Shaping a minibinder against a Pseudomonas Rieske protein

An arginine on a loop of the Rieske (2Fe-2S) protein from Pseudomonas stood out at this target's binding site, offering both a charged tip for acids to pair with and a long stem for hydrophobic side chains to lean on. Facing it was a helical minibinder of 94 residues. All structures and binding effects here were predicted by computer, and none is an experimental result.

Target sequence: MNTAREVATDAPYIDVMAAADLPPGTQCVHVIGTRRVLLCHPQGQGIFAVSDMCPHARQPLSGGTMNGSSITCLKHGARFDLGNGQPLNGVCKKALQTFEIRIRDERIEVFLPVAP

Starting binder: PSLIEKYMIEVGMSEKRVEEIVRFLRDIGRYDEVDRRIREVAPSLNGELMRFAILDVLEEYMKENPKRKYSEDYYYDVAYDIYMAWVQYVERNQ

Backbone model:
Amino acid sequence: MNTAREVATDAPYIDVMAAADLPPGTQCVHVIGTRRVLLCHPQGQGIFAVSDMCPHARQPLSGGTMNGSSITCLKHGARFDLGNGQPLNGVCKKALQTFEIRIRDERIEVFLPVAP
Amino acid sequence: PSLIEKYMIEVGMSEKRVEEIVRFLRDIGRYDEVDRRIREVAPSLNGELMRFAILDVLEEYMKENPKRKYSEDYYYDVAYDIYMAWVQYVERNQ
């Protein structure tokens, strides 16, 4: 649902990094406002933005194993869909927070809710 | 009025979940300590520090109390819910 986002008026996308600096198979963490955001570029997939704060454990999600459009936490093995945050195994019951992204002028931009 | 309840209520957490979290924190005797740590860290506007401040209190309690009424997963659930409520509150009011 996009009705709660005022993309045209609030310019809520935040410029994060050059897309070329996140090649396939890599991840990168950015602190944006109060959030640690993990950018993921799994092989053969698009780029995803998720929370680096794993809902199940103290450990960050960054460094987790990517397979297709999923990421698995290294410490506890919770697995999440990168596109919608849904848990994919029984280790974690909470969904991972995801963020919309776009590529504009070869830059990765991340949409954060209620940006000023 | 505590910051814990303020954040959870302001972001629309269900009344039932708020009551569950408050009861849990009072049952383990850590309501005031969690509230104090949140107050100390909130001005930093740093979500990682906020999550860890809450977790530090709850993990210390778990270490000191191996025979517990609540599962370990529940402690992490509570910490995450409070942390997320704070993050959303900050975003709504910034």
């Amino acid at each position: 649902m996009n009705t709660a986002r005022e993309v045209a008026t609030d310019a809520p996308y935040i410029d994060v990094m050059a897309a070329a600096d996140l090649p396939p198979g890599t991840q990168c963490v950015h602190v944006i406002g109060t959030r640690r955001v993990l950018l993921c570029h799994p092989q053969g997939q698009g780029i995803f933005a998720v929370s680096d704060m794993c809902p199940h454990a103290r450990q960050p999600l960054s460094g987790g194993t990517m397979n297709g459009s999923s990421i698995t936490c290294l410490k506890h093995g919770a697995r999440f869909d990168l596109g919608n945050g849904q848990p994919l195994n029984g280790v974690c019951k909470k969904a991972l927070q995801t963020f919309e992204i776009r590529i504009r002028d070869e830059r990765i931009e991340v949409f954060l809710p209620v940006a000023p | 009025p505590s910051l814990i309840e303020k954040y959870m209520i302001e972001v629309g957490m269900s009344e039932k979940r708020v009551e569950e979290i408050v009861r849990f924190l009072r049952d383990i005797g850590r309501y005031d300590e969690v509230d104090r740590r949140i107050r100390e860290v909130a001005p930093s506007l740093n979500g990682e520090l906020m999550r860890f401040a809450i977790l530090d209190v709850l993990e210390e309690y778990m270490k000191e109390n191996p025979k517990r009424k609540y599962s370990e997963d529940y402690y992490y659930d509570v910490a995450y819910d409070i942390y997320m409520a704070w993050v959303q509150y900050v975003e709504r009011n910034q």

The binder's fourth helix met that arginine, the target's R58, along with R36 and M53. Its fifth helix reached the target's T34, R35, P55 and K94. Each step changed the running best, initially the starting binder, and was compared with it.

The first step was E59->H/Q94->H. The binder's E59, in helix 4, formed a salt bridge with the target's R58, while its terminal Q94 had no lasting contact. The pair was predicted to destabilize the complex severely, and no reliable bound arrangement emerged. Histidine is mostly neutral, so the lost charge pairing was a plausible cause.

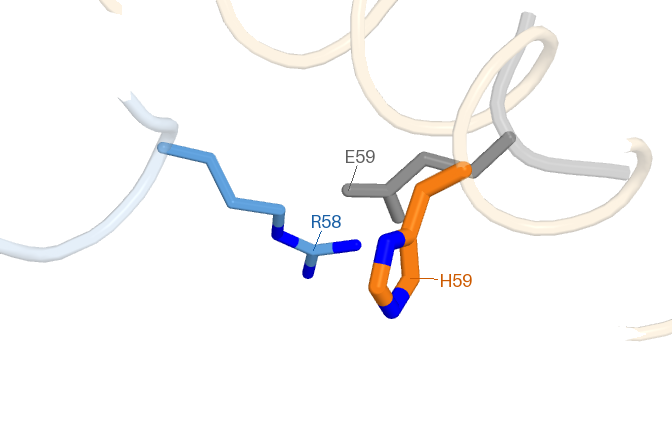
E59->H beside the target's R58, with the old side chain gray, the new one orange and the target's residues blue. Only one of the repeated predictions is pictured each time, with dashes for its possible hydrogen bonds; the text counts only contacts that most of the models share.

Next came E59->T/E91->Q, replacing the same glutamate and another in helix 5, which paired with the target's R35 and rested against V114. The prediction was a far less stable complex, with the binder's placement uncertain. Both changes removed a negative charge opposite an arginine, and either could have been responsible.

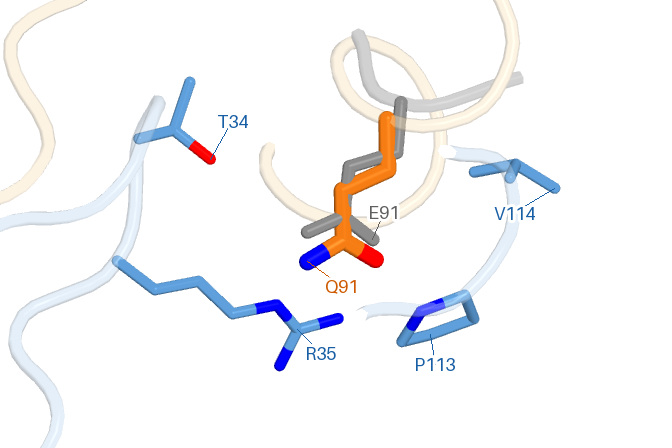
E91->Q laid onto the earlier pose, near the target's T34, R35, P113 and V114.

E48->Y changed a helix 4 glutamate that lay along the target's R36 and made a salt bridge with it. This was predicted to destabilize the complex. The tyrosine still touched R36 and also reached M53, but the added packing apparently did not repay the missing charge.

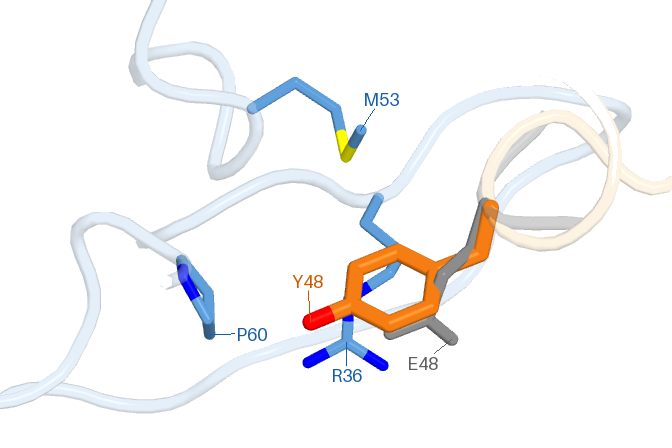
E48->Y with the target's R36, M53 and P60.

R51->K/Y80->R altered the middle of the interface. The binder's R51 lay against the target's M53 and hydrogen bonded to the backbone of C54 and A57, while Y80 rested on the target's P55 and K94. A large destabilization was predicted, and the binder could not be placed with confidence. Lysine probably could not reproduce arginine's spread of hydrogen bonds, and R80 would have brought positive charge toward K94.

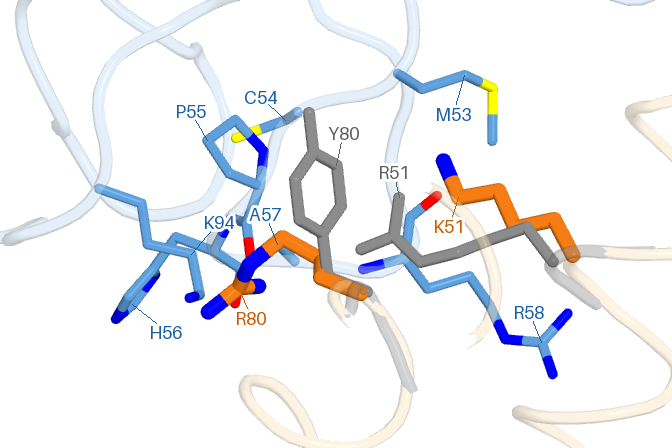
R51->K/Y80->R laid onto the earlier pose, with the target's M53 through R58 and K94.

In E48->V/Y80->R, the binder's partner for the target's R36 became valine, and the ring over P55 and K94 again became arginine. This too was predicted to destabilize the complex greatly, leaving no dependable pose. The shared change cast suspicion on R80, although it was never tried alone.

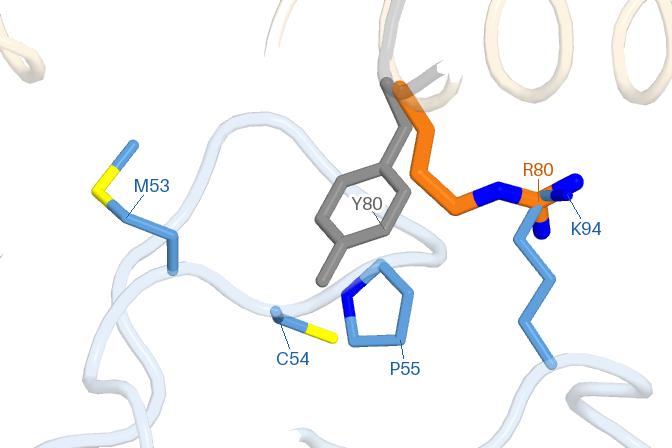
Y80->R laid onto the earlier pose, beside the target's M53, C54, P55 and K94.

E91->Y changed only the glutamate that met the target's R35 and V114. Predicted stability fell sharply, and the new contacts could not be established. The position seemed to need its negative charge, or to have no room for a ring.

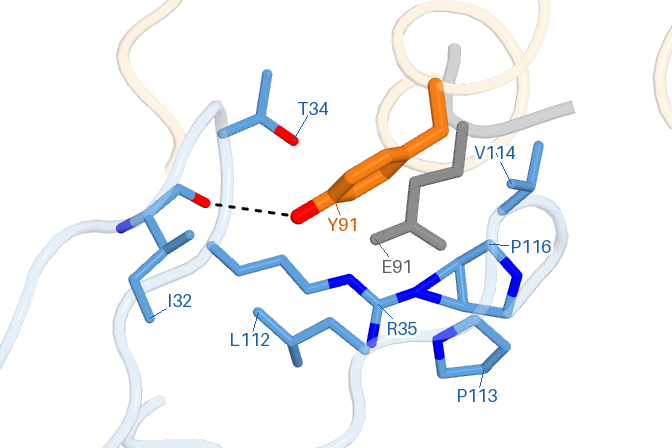
E91->Y among target residues including T34, R35 and V114.

D81->K reversed the charge of a helix 5 residue that formed a salt bridge with the target's K94. The complex was predicted to be much less stable, with no clear binding geometry. Setting lysine opposite lysine likely turned attraction into repulsion.

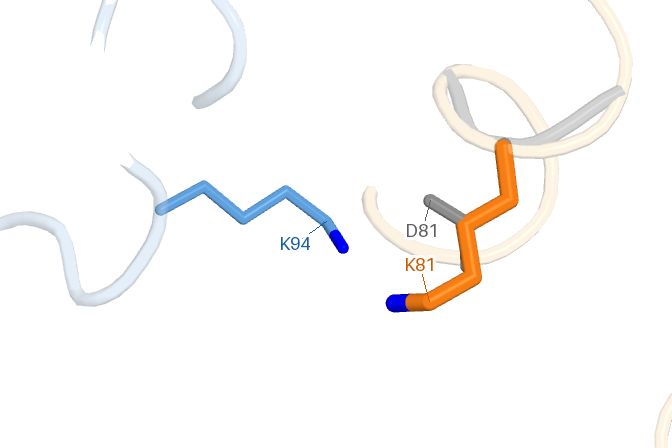
D81->K laid onto the earlier pose, opposite the target's K94.

Y76->F/Q94->F took the hydroxyl off a helix 5 tyrosine that touched the target's A57, and put a ring on the binder's free end. Together they were predicted to destabilize the complex. F76 still touched A57 and F94 found no regular partner, so the contacts did not explain the loss.

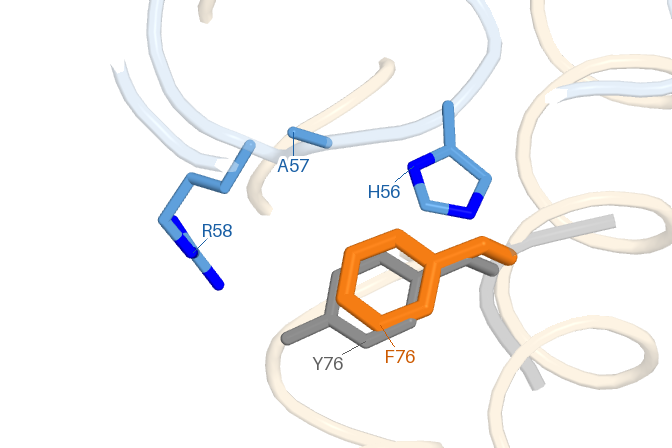
Y76->F beside the target's H56, A57 and R58.

E5->L/F52->Y combined a helix 1 position lacking steady target contact with a helix 4 phenylalanine that leaned on the target's R58. This step was predicted to stabilize the complex, and both changes entered the running best. Y52 kept the packing, touched the target's M53 and hydrogen bonded to the backbone of R58. Its hydroxyl was the likeliest source of the gain, though L5 may have contributed.

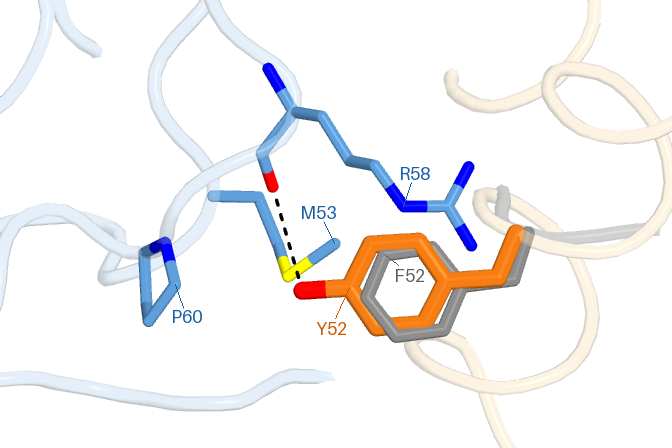
F52->Y with the target's M53, R58 and P60.

M84->E replaced a helix 5 methionine that only grazed the target's R35 and Q97. A more stable complex was predicted, and the change was carried forward. E84 formed a salt bridge with R35, while the binder's Y80 gained contact with the target's M53. An acid probably made better use of a position already within reach of an arginine.

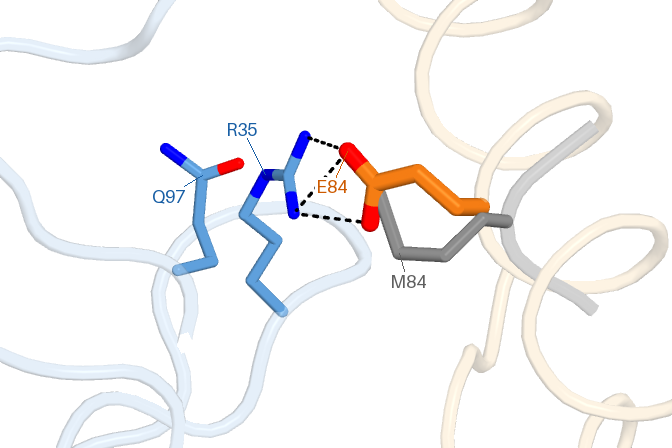
M84->E near the target's R35 and Q97.

D81->I/R92->F put hydrophobic side chains in place of the aspartate paired with the target's K94 and a helix 5 arginine resting on the target's A115. The result was a strong predicted destabilization. I81 made no lasting contact, and F92 merely brushed A115. The binder's Y76 and Y80 also lost contact with the target's H56 and M53, respectively, although its R17 no longer sat near the like-charged K94. As with D81->K, losing the salt bridge was a likely cause.

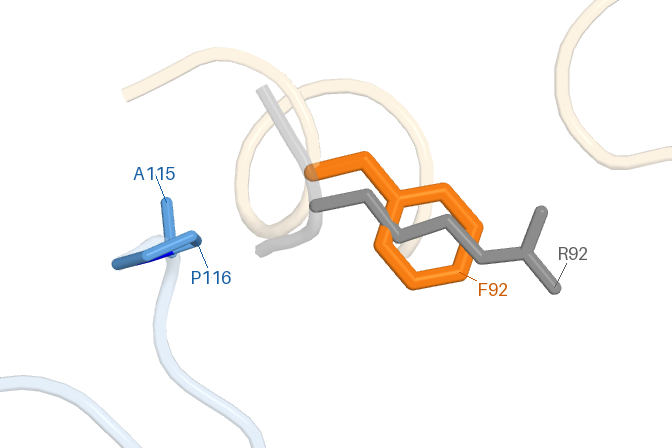
R92->F beside the target's A115 and P116.

D73->E/Q88->R involved helix 5 residues in glancing contact with the target's H56 and R35, respectively. Predicted stability was essentially unchanged, and neither change was kept. E73 skimmed the target's H56 and V91, while R88 hydrogen bonded to Q97 but approached the positive R35. The new bond and the repulsion may have cancelled.

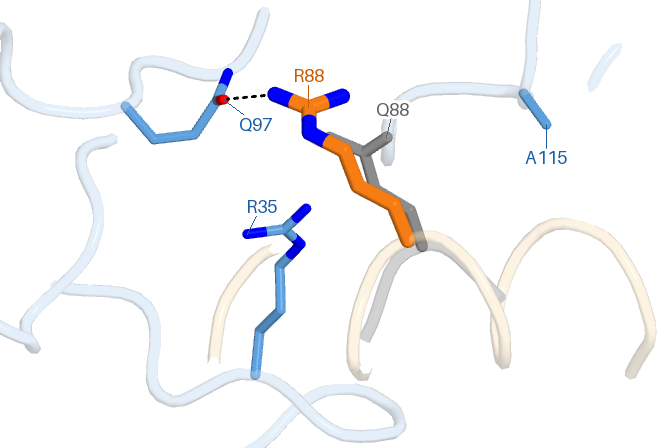
Q88->R with the target's R35, Q97 and A115.

R51->E/R92->V exchanged the arginine that touched the target's M53 and the backbone of C54 and A57, along with the one on A115. It was predicted to destabilize the complex heavily, and no trustworthy pose remained. A glutamate side chain cannot donate hydrogen bonds to backbone carbonyls, which may explain much of the loss.

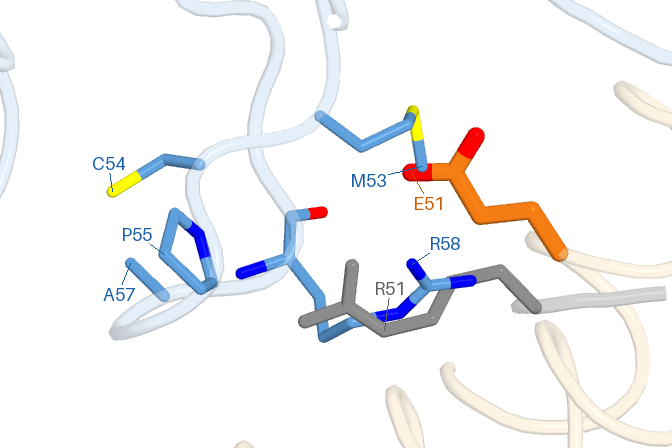
R51->E with the target's M53, C54, P55, A57 and R58.

S44->T/Y52->N changed a helix 3 serine with no steady partner and the tyrosine that lay on the target's R58 and bonded to its backbone. The complex was predicted to be about as stable as before, so the running best stood. T44 remained unengaged, and N52 hydrogen bonded to R58. This suggested that a neutral hydrogen bonding group could serve here without a ring.

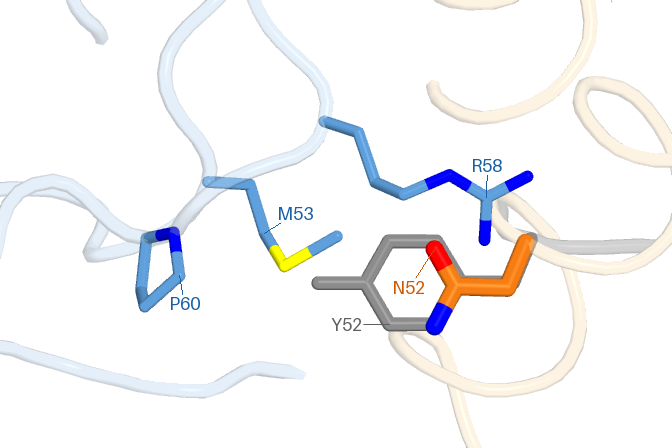
Y52->N near the target's M53, R58 and P60.

Y76->D replaced a ring that, in the running best, covered the target's H56 and A57. Destabilization was predicted. The short aspartate hardly reached either residue, and the binder's Y80 lost the target's M53, though V87 gained contact with the target's T34. This patch appeared to favor bulk over another negative charge.

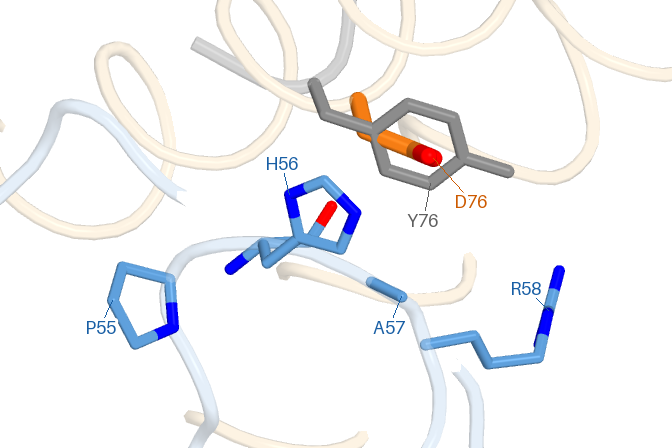
Y76->D beside the target's P55, H56, A57 and R58.

Y52->R/D56->T changed neighbors of the target's R58: the tyrosine bonded to its backbone and a helix 4 aspartate paired with its charge. The step was predicted to destabilize the complex greatly, leaving the binder without a well-defined position. Adding a positive charge while removing a negative one probably made this surface inhospitable to R58.

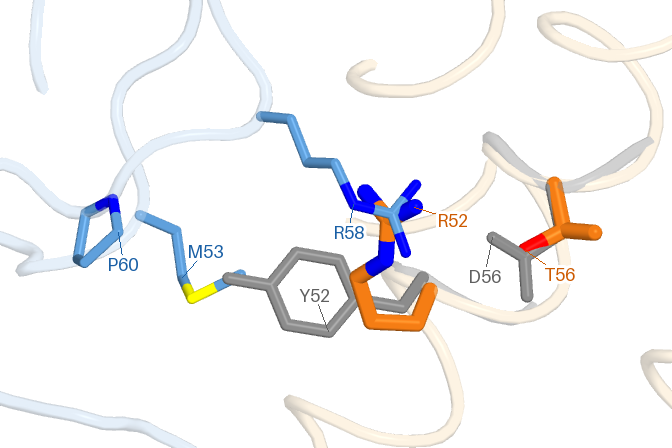
Y52->R/D56->T laid onto the earlier pose, with the target's M53, R58 and P60.

E84->D/Q88->E shortened the acid paired with the target's R35 and added another where glutamine had only grazed that arginine. Predicted stability dropped steeply, and no convincing pose was found. Aspartate may have been too short, or the clustered acids may have repelled one another, but there were no reliable contacts to settle it.

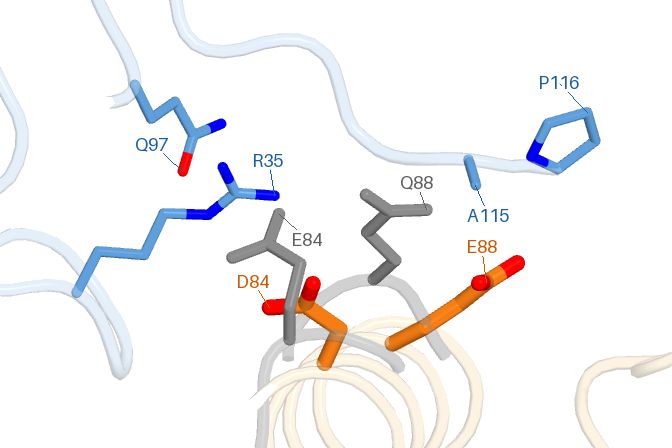
E84->D/Q88->E with the target's R35, Q97, A115 and P116.

E48->N/R92->H replaced the glutamate paired with the target's R36 and the arginine against A115. These changes were predicted to destabilize the complex. N48 still lay along R36 but made no salt bridge, and H92 had no regular contact. The result echoed E48->Y, though either loss could have mattered.

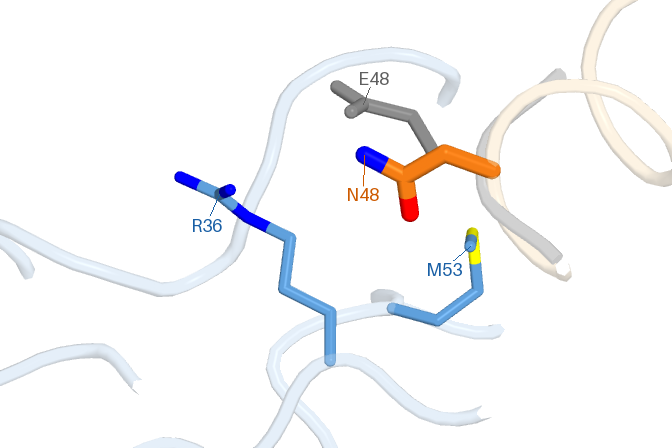
E48->N beside the target's R36 and M53.

The best design overall carried E5->L/F52->Y/M84->E. It was predicted to form a far more stable complex than the starting binder, with a confidently modelled interface.

Final binder: PSLILKYMIEVGMSEKRVEEIVRFLRDIGRYDEVDRRIREVAPSLNGELMRYAILDVLEEYMKENPKRKYSEDYYYDVAYDIYEAWVQYVERNQ

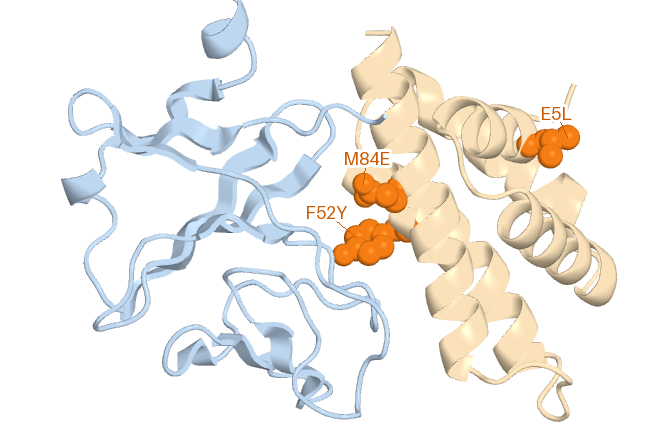
The whole final complex, with the target pale blue, the binder pale orange and the side chains that differ from the start as orange spheres.

The predictions favored a binder that met the target's positive side chains with well-placed acids: E48 for the target's R36, D56 and E59 for R58, D77 and D81 for K94, and E84 and E91 for R35. Single changes supported this most directly at binder positions 48, 81, 84 and 91. Around the target's loop from M53 to R58, they favored arginine at binder position 51 to bond with the backbone, a neutral hydrogen bonding side chain at 52, and tyrosines at 76 and 80 for packing, though most of that evidence came from paired changes. The binder's G47, Y83, W86, V87 and V90 also lined the interface but were never varied.

The changes to avoid, by these predictions, were removing paired acids, putting positive charge at binder positions 52, 80 or 81, and shrinking the ring at 76. Every step that replaced R92 also fared worse, though always alongside another change. Extra negative charge was not enough by itself: it was favored where the side chain could reach a positive partner on the target.